# Mutational analysis of a minibinder against phage GroES

The target is the co-chaperonin GroES from an uncultured Caudovirales phage.

Target sequence: MTLQALQDCLIVRPSLEKHDLFVMLRQKQTGDGIVVSAGSGAEDIKVGDRVLFGDSIGQDLKWQGEDLLVMREAHILGVFSE

Starting minibinder: SSTTLTLRLESKPTVRPVQVSKDKKHLIIKSEEHPFVIQFSKNIRVETKLRKKPNYYILKVKFSRKNS

Modelled complex:
């Protein structure tokens, strides 16, 4: 059974890992995570993207023992790339 | 290694949208009304590039660890 976002929604797995280069100081103001599901209306963000979002964005969702966030594409502040 | 953060801005920044602290371990991003800070475990090198689009701006912030 899979969980599929609809419209311009994203389901994001928030990052709890230390990053090689940085640690977020203002976690209440910002967060980052990996997109695990993207609705068909999400045009610029795809599954697997690492995204930056902020300001207590997203609805909490527990799915199969995992803590996830549901948010809209417009909530994304930026996208990381290597 | 390096990482690039790509930000979409609704208007041209009137102040420096990205600042590196004096200790070179904090990157301050003033993208909107609620600035945020990224702390690094090592000194960092930061490069920025601002690109103008018809209705918005793209700010690319490339950061990497200084090897010293």
């Amino acid at each position: 059974m899979t969980l599929q976002a609809l419209q311009d929604c994203l389901i994001v797995r928030p990052s709890l890992e230390k990053h090689d280069l940085f640690v977020m100081l203002r976690q209440k103001q910002t967060g980052d995570g990996i997109v695990v599901s993207a609705g068909s209306g999400a045009e610029d963000i795809k599954v697997g993207d690492r995204v930056l979002f902020g300001d207590s964005i997203g609805q909490d969702l527990k799915w199969q023992g995992e803590d996830l966030l549901v948010m809209r594409e417009a909530h994304i502040l930026g996208v990381f790339s290597e | 290694s390096s990482t690039t953060l790509t930000l979409r801005l609704e208007s041209k920044p009137t102040v420096r949208p990205v600042q590196v602290s004096k200790d070179k371990k904090h990157l301050i991003i003033k993208s909107e009304e609620h600035p945020f800070v990224i702390q690094f475990s090592k000194n960092i090198r930061v490069e920025t590039k601002l690109r103008k689009k018809p209705n918005y701006y793209i700010l690319k912030v490339k950061f990497s660890r200084k090897n010293s």

All structures and binding effects described here are computed, and none has been measured.

## 1. H34W+F36Y+F63H

In the starting binder, loop residue His34 grazes the target's Asp55. Phe36 in strand 4 rests against target Thr30, Leu52 and Leu77, and Phe63 in strand 6 against Leu21 and Phe22. With all three replaced, the variant is expected to be a weaker binder. It cannot be placed reliably on the target. More polar rings may suit these hydrophobic patches poorly, but no single mutation can be blamed.

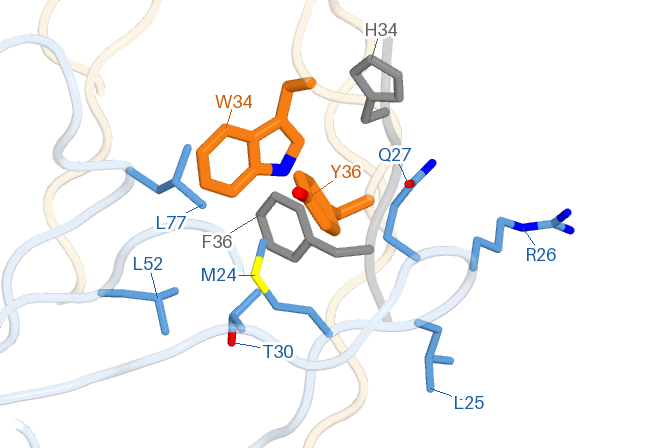
F36Y and H34W near target Leu25, Thr30, Leu52 and Leu77, with old side chains in gray, new ones in orange and target residues in blue. The close-ups each come from a single predicted structure, whose polar contacts are dashed; the description keeps to bonds found in a majority of the models.

## 2. F40M

The binder's Phe40, in strand 4, lies against target Leu21 and Phe22. Methionine leaves predicted binding about the same and is not kept. It only brushes those residues, but neighbouring Ser41 gains hydrogen bonds to the backbone of target Asp20 and Leu21, perhaps offsetting the looser packing.

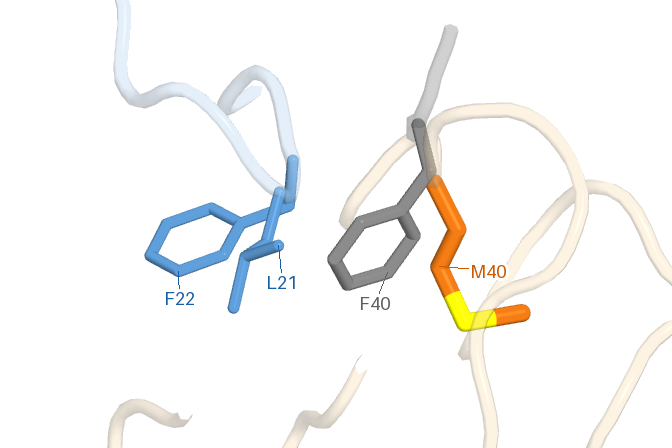
F40M beside target Leu21 and Phe22.

## 3. L5R

Leu5, in the binder's strand 1, nestles against target Leu52, Gly78 and Phe80. The arginine variant is expected to be a far weaker binder. No dependable binding arrangement emerges, probably because a long, charged side chain is costly to bury in this nonpolar patch.

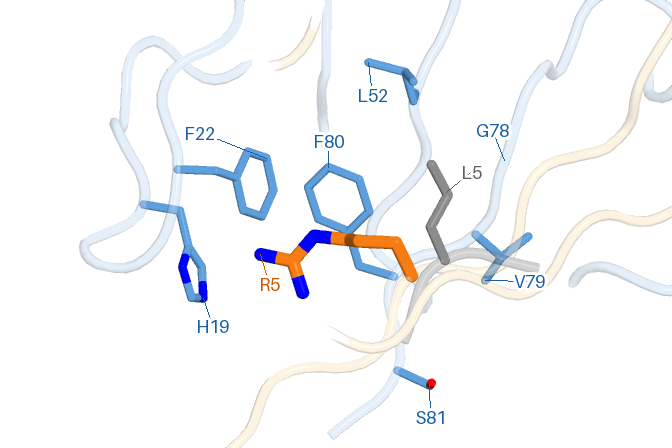
L5R among target Leu52, Gly78 and Phe80.

## 4. H34N

Here the binder's His34, with its marginal contact to target Asp55, changes alone. The variant is expected to be a stronger binder and becomes the best design so far. Asn34 makes no lasting contact with the target, while binder Thr3 gains packing against target Phe22 and Phe40 loses it. These contacts do not readily explain the gain.

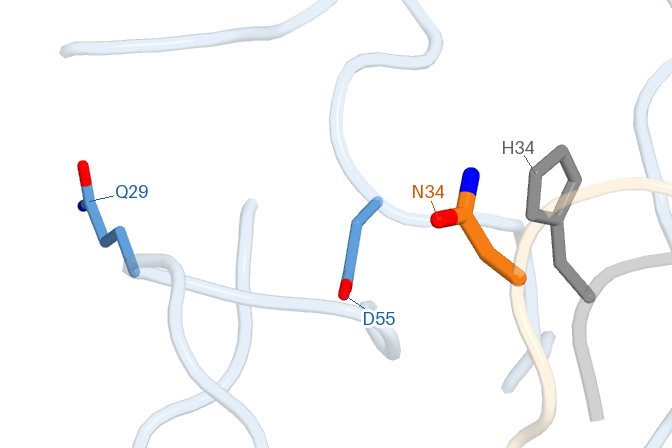
H34N near target Gln29 and Asp55.

## 5. T4S+L7W+I38A

In binder strand 1, Thr4 pairs its backbone with target Ser81, and Leu7 skims Leu52, Leu77 and Gly78. In strand 4, Ile38 contacts target Phe22 and Met24. A much weaker binder is expected from this combination, whose position on the target becomes uncertain. Alanine may leave a cavity, or tryptophan may crowd the interface, but the effects cannot be separated.

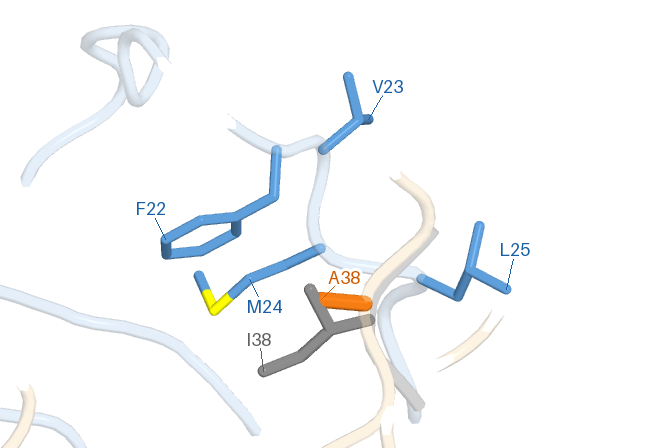
I38A beside target Phe22, Val23, Met24 and Leu25.

## 6. F36Y

The binder's Phe36 now sits against target Leu52 and Leu77. Adding a hydroxyl is expected to give a weaker binder. Tyr36 keeps Leu77 but exchanges Leu52 for Met24, Thr30 and Gly54. The hydroxyl may push the ring out of its hydrophobic seat, and contacts gained elsewhere do not appear to compensate.

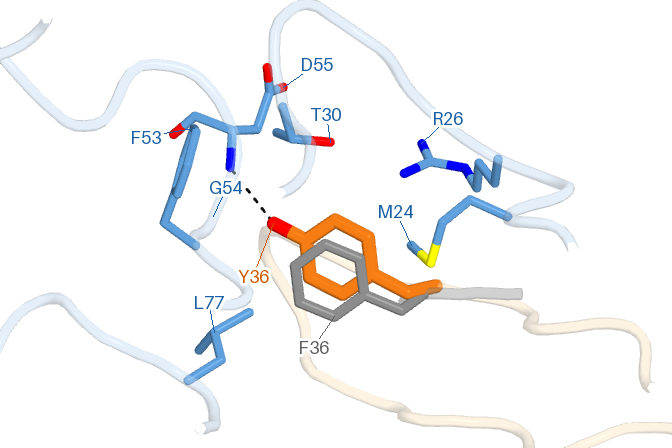
F36Y with target Met24, Thr30, Gly54 and Leu77.

## 7. I44L

Ile44, in binder strand 5, touches target Leu21. Although leucine is its isomer, the variant is expected to be a weaker binder. Leu44 still reaches Leu21, but binder Phe63 no longer does, Arg65 loses its salt bridge to target Asp20, and Leu5 trades Leu52 for Val79. Isoleucine's β-branched shape, well suited to strands, may help position its neighbours.

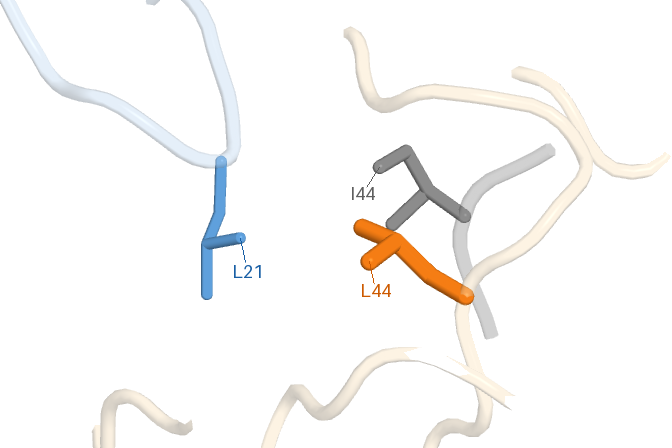
I44L next to target Leu21.

## 8. K25I+F40Y+S68N

Neither Lys25 in binder strand 3 nor the terminal Ser68 holds a steady contact with the target, and Phe40 by now only grazes target Leu21 and Phe22. This variant is expected to be a far stronger binder, and all three mutations are carried forward. The new side chains touch the target no more than the old ones. Elsewhere, binder His26 gains target Leu25, and Leu5 swaps Leu52 for Met24. The contacts leave the size of the gain unexplained, and this variant alone cannot apportion credit.

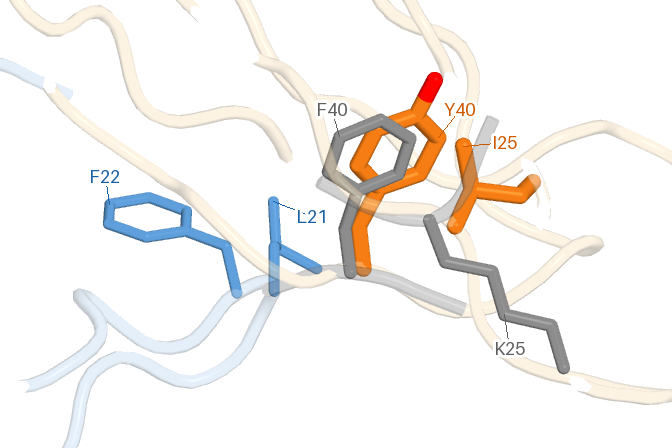
F40Y and K25I, shown with target Leu21 and Phe22.

## 9. F63Y

The binder's Phe63 leans on target Leu21 and Phe22. With tyrosine, a stronger binder is expected, and the variant becomes the best design so far. Tyr63 lies against Asp20 and Leu21, and the binder shifts on the target. Its Leu5 recovers Leu52, Thr3 moves from Phe22 to Phe80, and Glu33 gains a backbone hydrogen bond to Arg26, although Arg8 loses its pairing with Leu77. Tyrosine plausibly suits this boundary, offering a ring to the leucine and a polar tip near the aspartate.

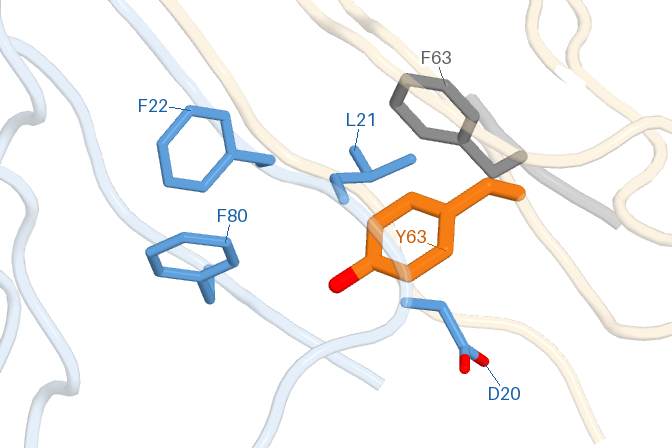
F63Y with target Asp20, Leu21 and Phe22.

## 10. L7E

Binder Leu7 makes only glancing contact with target Leu52, Leu77 and Gly78. Glutamate here is expected to make a much weaker binder. Glu7 still skims Leu77 and Gly78, but the binder moves and its Phe36 loses target Val23. A charge may be poorly tolerated beside this nonpolar surface, or may disturb the binder's own packing.

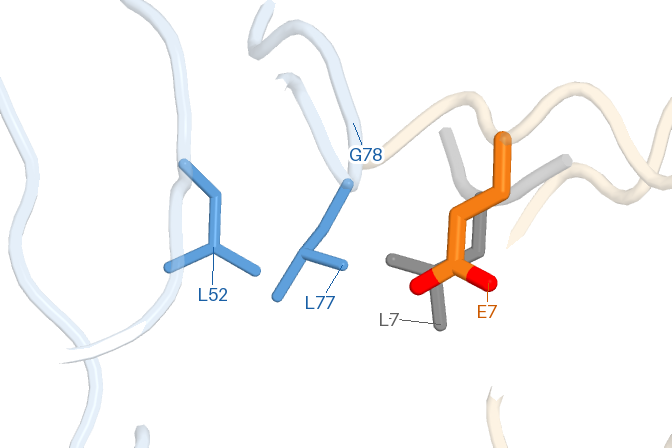
L7E near target Leu52, Leu77 and Gly78.

## 11. N34H

This mutation restores the binder's original histidine in place of Asn34, which now brushes target Leu25. The variant is expected to bind about equally well, so asparagine stays. His34 only skims Leu25 and Leu77. The earlier advantage of asparagine thus seems to depend on the surrounding sequence or the binder's placement.

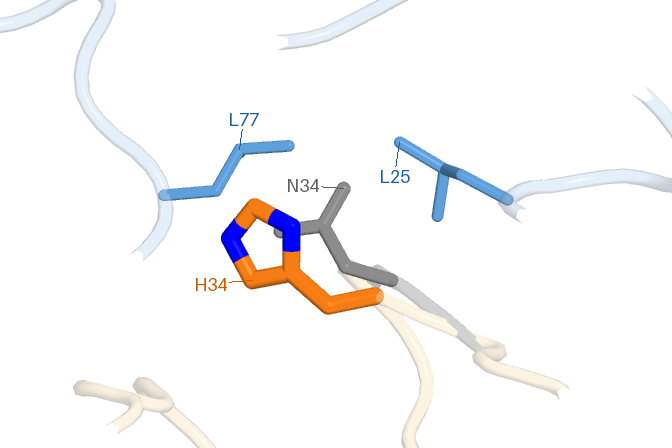
N34H near target Leu25 and Leu77.

## 12. H26D+P35K+Q39R

Binder His26 has no persistent target contact at this stage. Loop residue Pro35 and strand 4 residue Gln39 rest against target Arg26 and Phe22, respectively, and pair with their backbones. The triple variant is expected to be a far weaker binder. The binder shifts: Asp26 grazes target Leu25, Lys35 merely brushes Gln27, and Arg39 pairs with Val23 and contacts Leu25. Binder Thr3 also loses Phe80 and Glu82, and Leu5 loses Leu52. The slipped strand pairing may be responsible, though which mutation drives it is unknown.

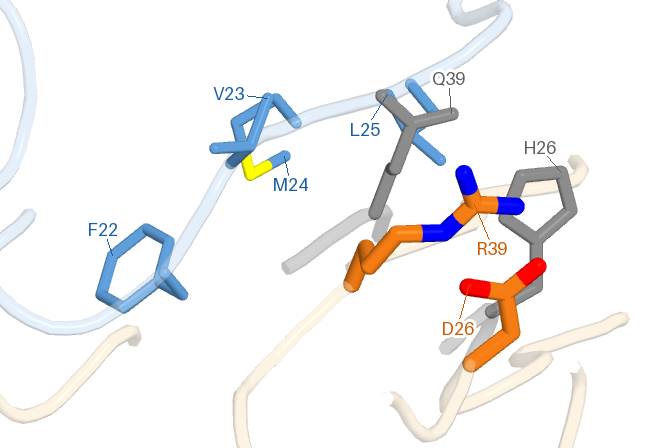
Q39R and H26D with target Phe22, Val23, Met24 and Leu25.

## 13. R65H

Arg65, in binder strand 6, lies against target Asp20 and forms a salt bridge with it. Histidine is expected to give neither a stronger nor a weaker binder and is not adopted. His65 keeps the packing and hydrogen-bonds to Asp20, suggesting that a polar partner suffices without a full charge.

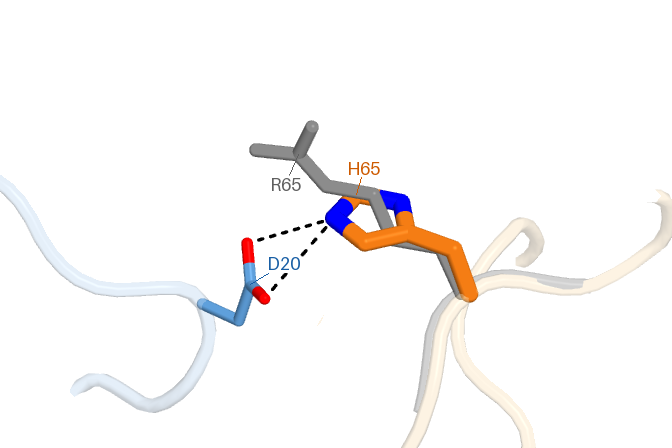
R65H beside target Asp20.

## 14. Y40F

The binder's Tyr40 now rests on target Leu21, and this reversion removes only its hydroxyl. A far weaker binder is expected. Phe40 has no stable target contact, binder Glu33 and Pro35 lose their hydrogen bonds to Arg26, and Tyr63 loses Asp20. This isolates tyrosine as important in the current design and suggests it contributed in variant 8. The hydroxyl has no evident target partner, so it may act indirectly on how the binder sits.

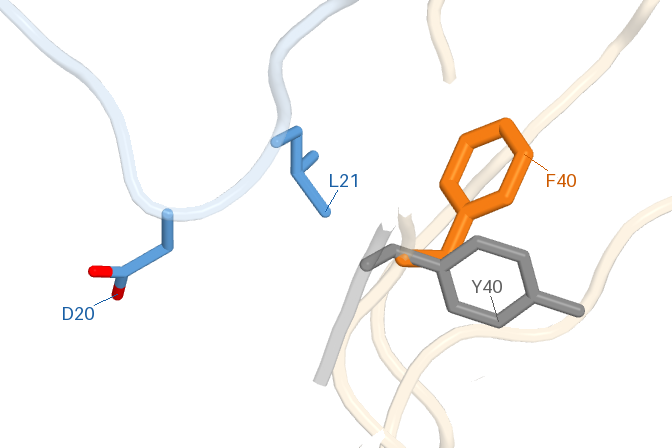
Y40F near target Asp20 and Leu21.

## 15. Q39S

Binder Gln39 touches target Phe22 and pairs with its backbone. Shortening it to serine leaves expected binding essentially unchanged, and glutamine is retained. Ser39 preserves both interactions, while binder Asn34 gains contact with target Arg26 and Glu33 loses its bond there. The position probably contributes mainly through its backbone.

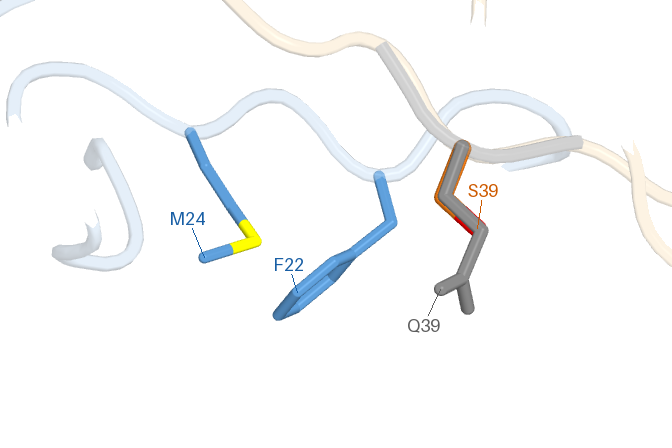
Q39S beside target Phe22 and Met24.

## 16. L7M

Binder Leu7, at the fringe of target Leu52, Leu77 and Gly78, is replaced by methionine. The variant is expected to be a comparable binder and is not kept. Met7 lightly touches Leu77 and Gly78. Together with L7E, this suggests that nonpolar character matters more here than exact shape.

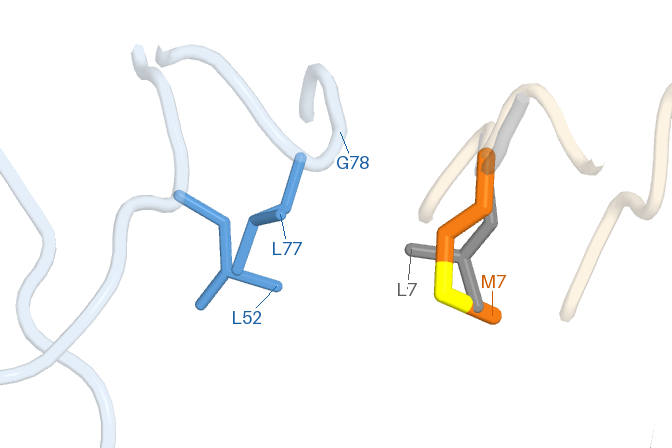
L7M near target Leu52, Leu77 and Gly78.

## The resulting design and the target's preferences

The best design overall is variant 9, carrying K25I+H34N+F40Y+F63Y+S68N. It is expected to be a far stronger binder than the starting design, and its interface is modelled with confidence.

Final sequence: SSTTLTLRLESKPTVRPVQVSKDKIHLIIKSEENPFVIQYSKNIRVETKLRKKPNYYILKVKYSRKNN

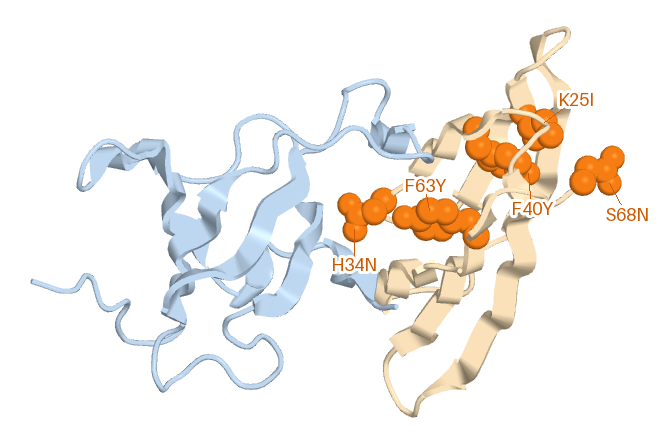
The whole final complex, with the target in pale blue, the binder in pale orange and side chains that differ from the start as orange spheres.

The predictions favor a binder that pairs with two target segments through its backbone. Binder Thr4 and Thr6 pair with target Ser81 and Val79, while Pro35, Val37 and Gln39 pair with Arg26, Met24 and Phe22. Hydrophobic side chains fill in around these strands: binder Leu5 against target Leu52, Gly78 and Phe80, Phe36 against Val23, Leu25 and Leu77, and Ile38 against Leu21 and Val23. Around target Asp20 and Leu21, the predictions favor tyrosine at binder positions 40 and 63, isoleucine at 44, and a polar partner such as arginine or histidine at 65.

There is some modelled latitude at binder position 34 (asparagine or histidine), 39 (glutamine or serine) and 7 (leucine or methionine). The predictions argue against arginine at 5, glutamate at 7, tyrosine at 36, leucine at 44, removal of the Tyr40 hydroxyl, and combinations that displace the final pairing along strand 4.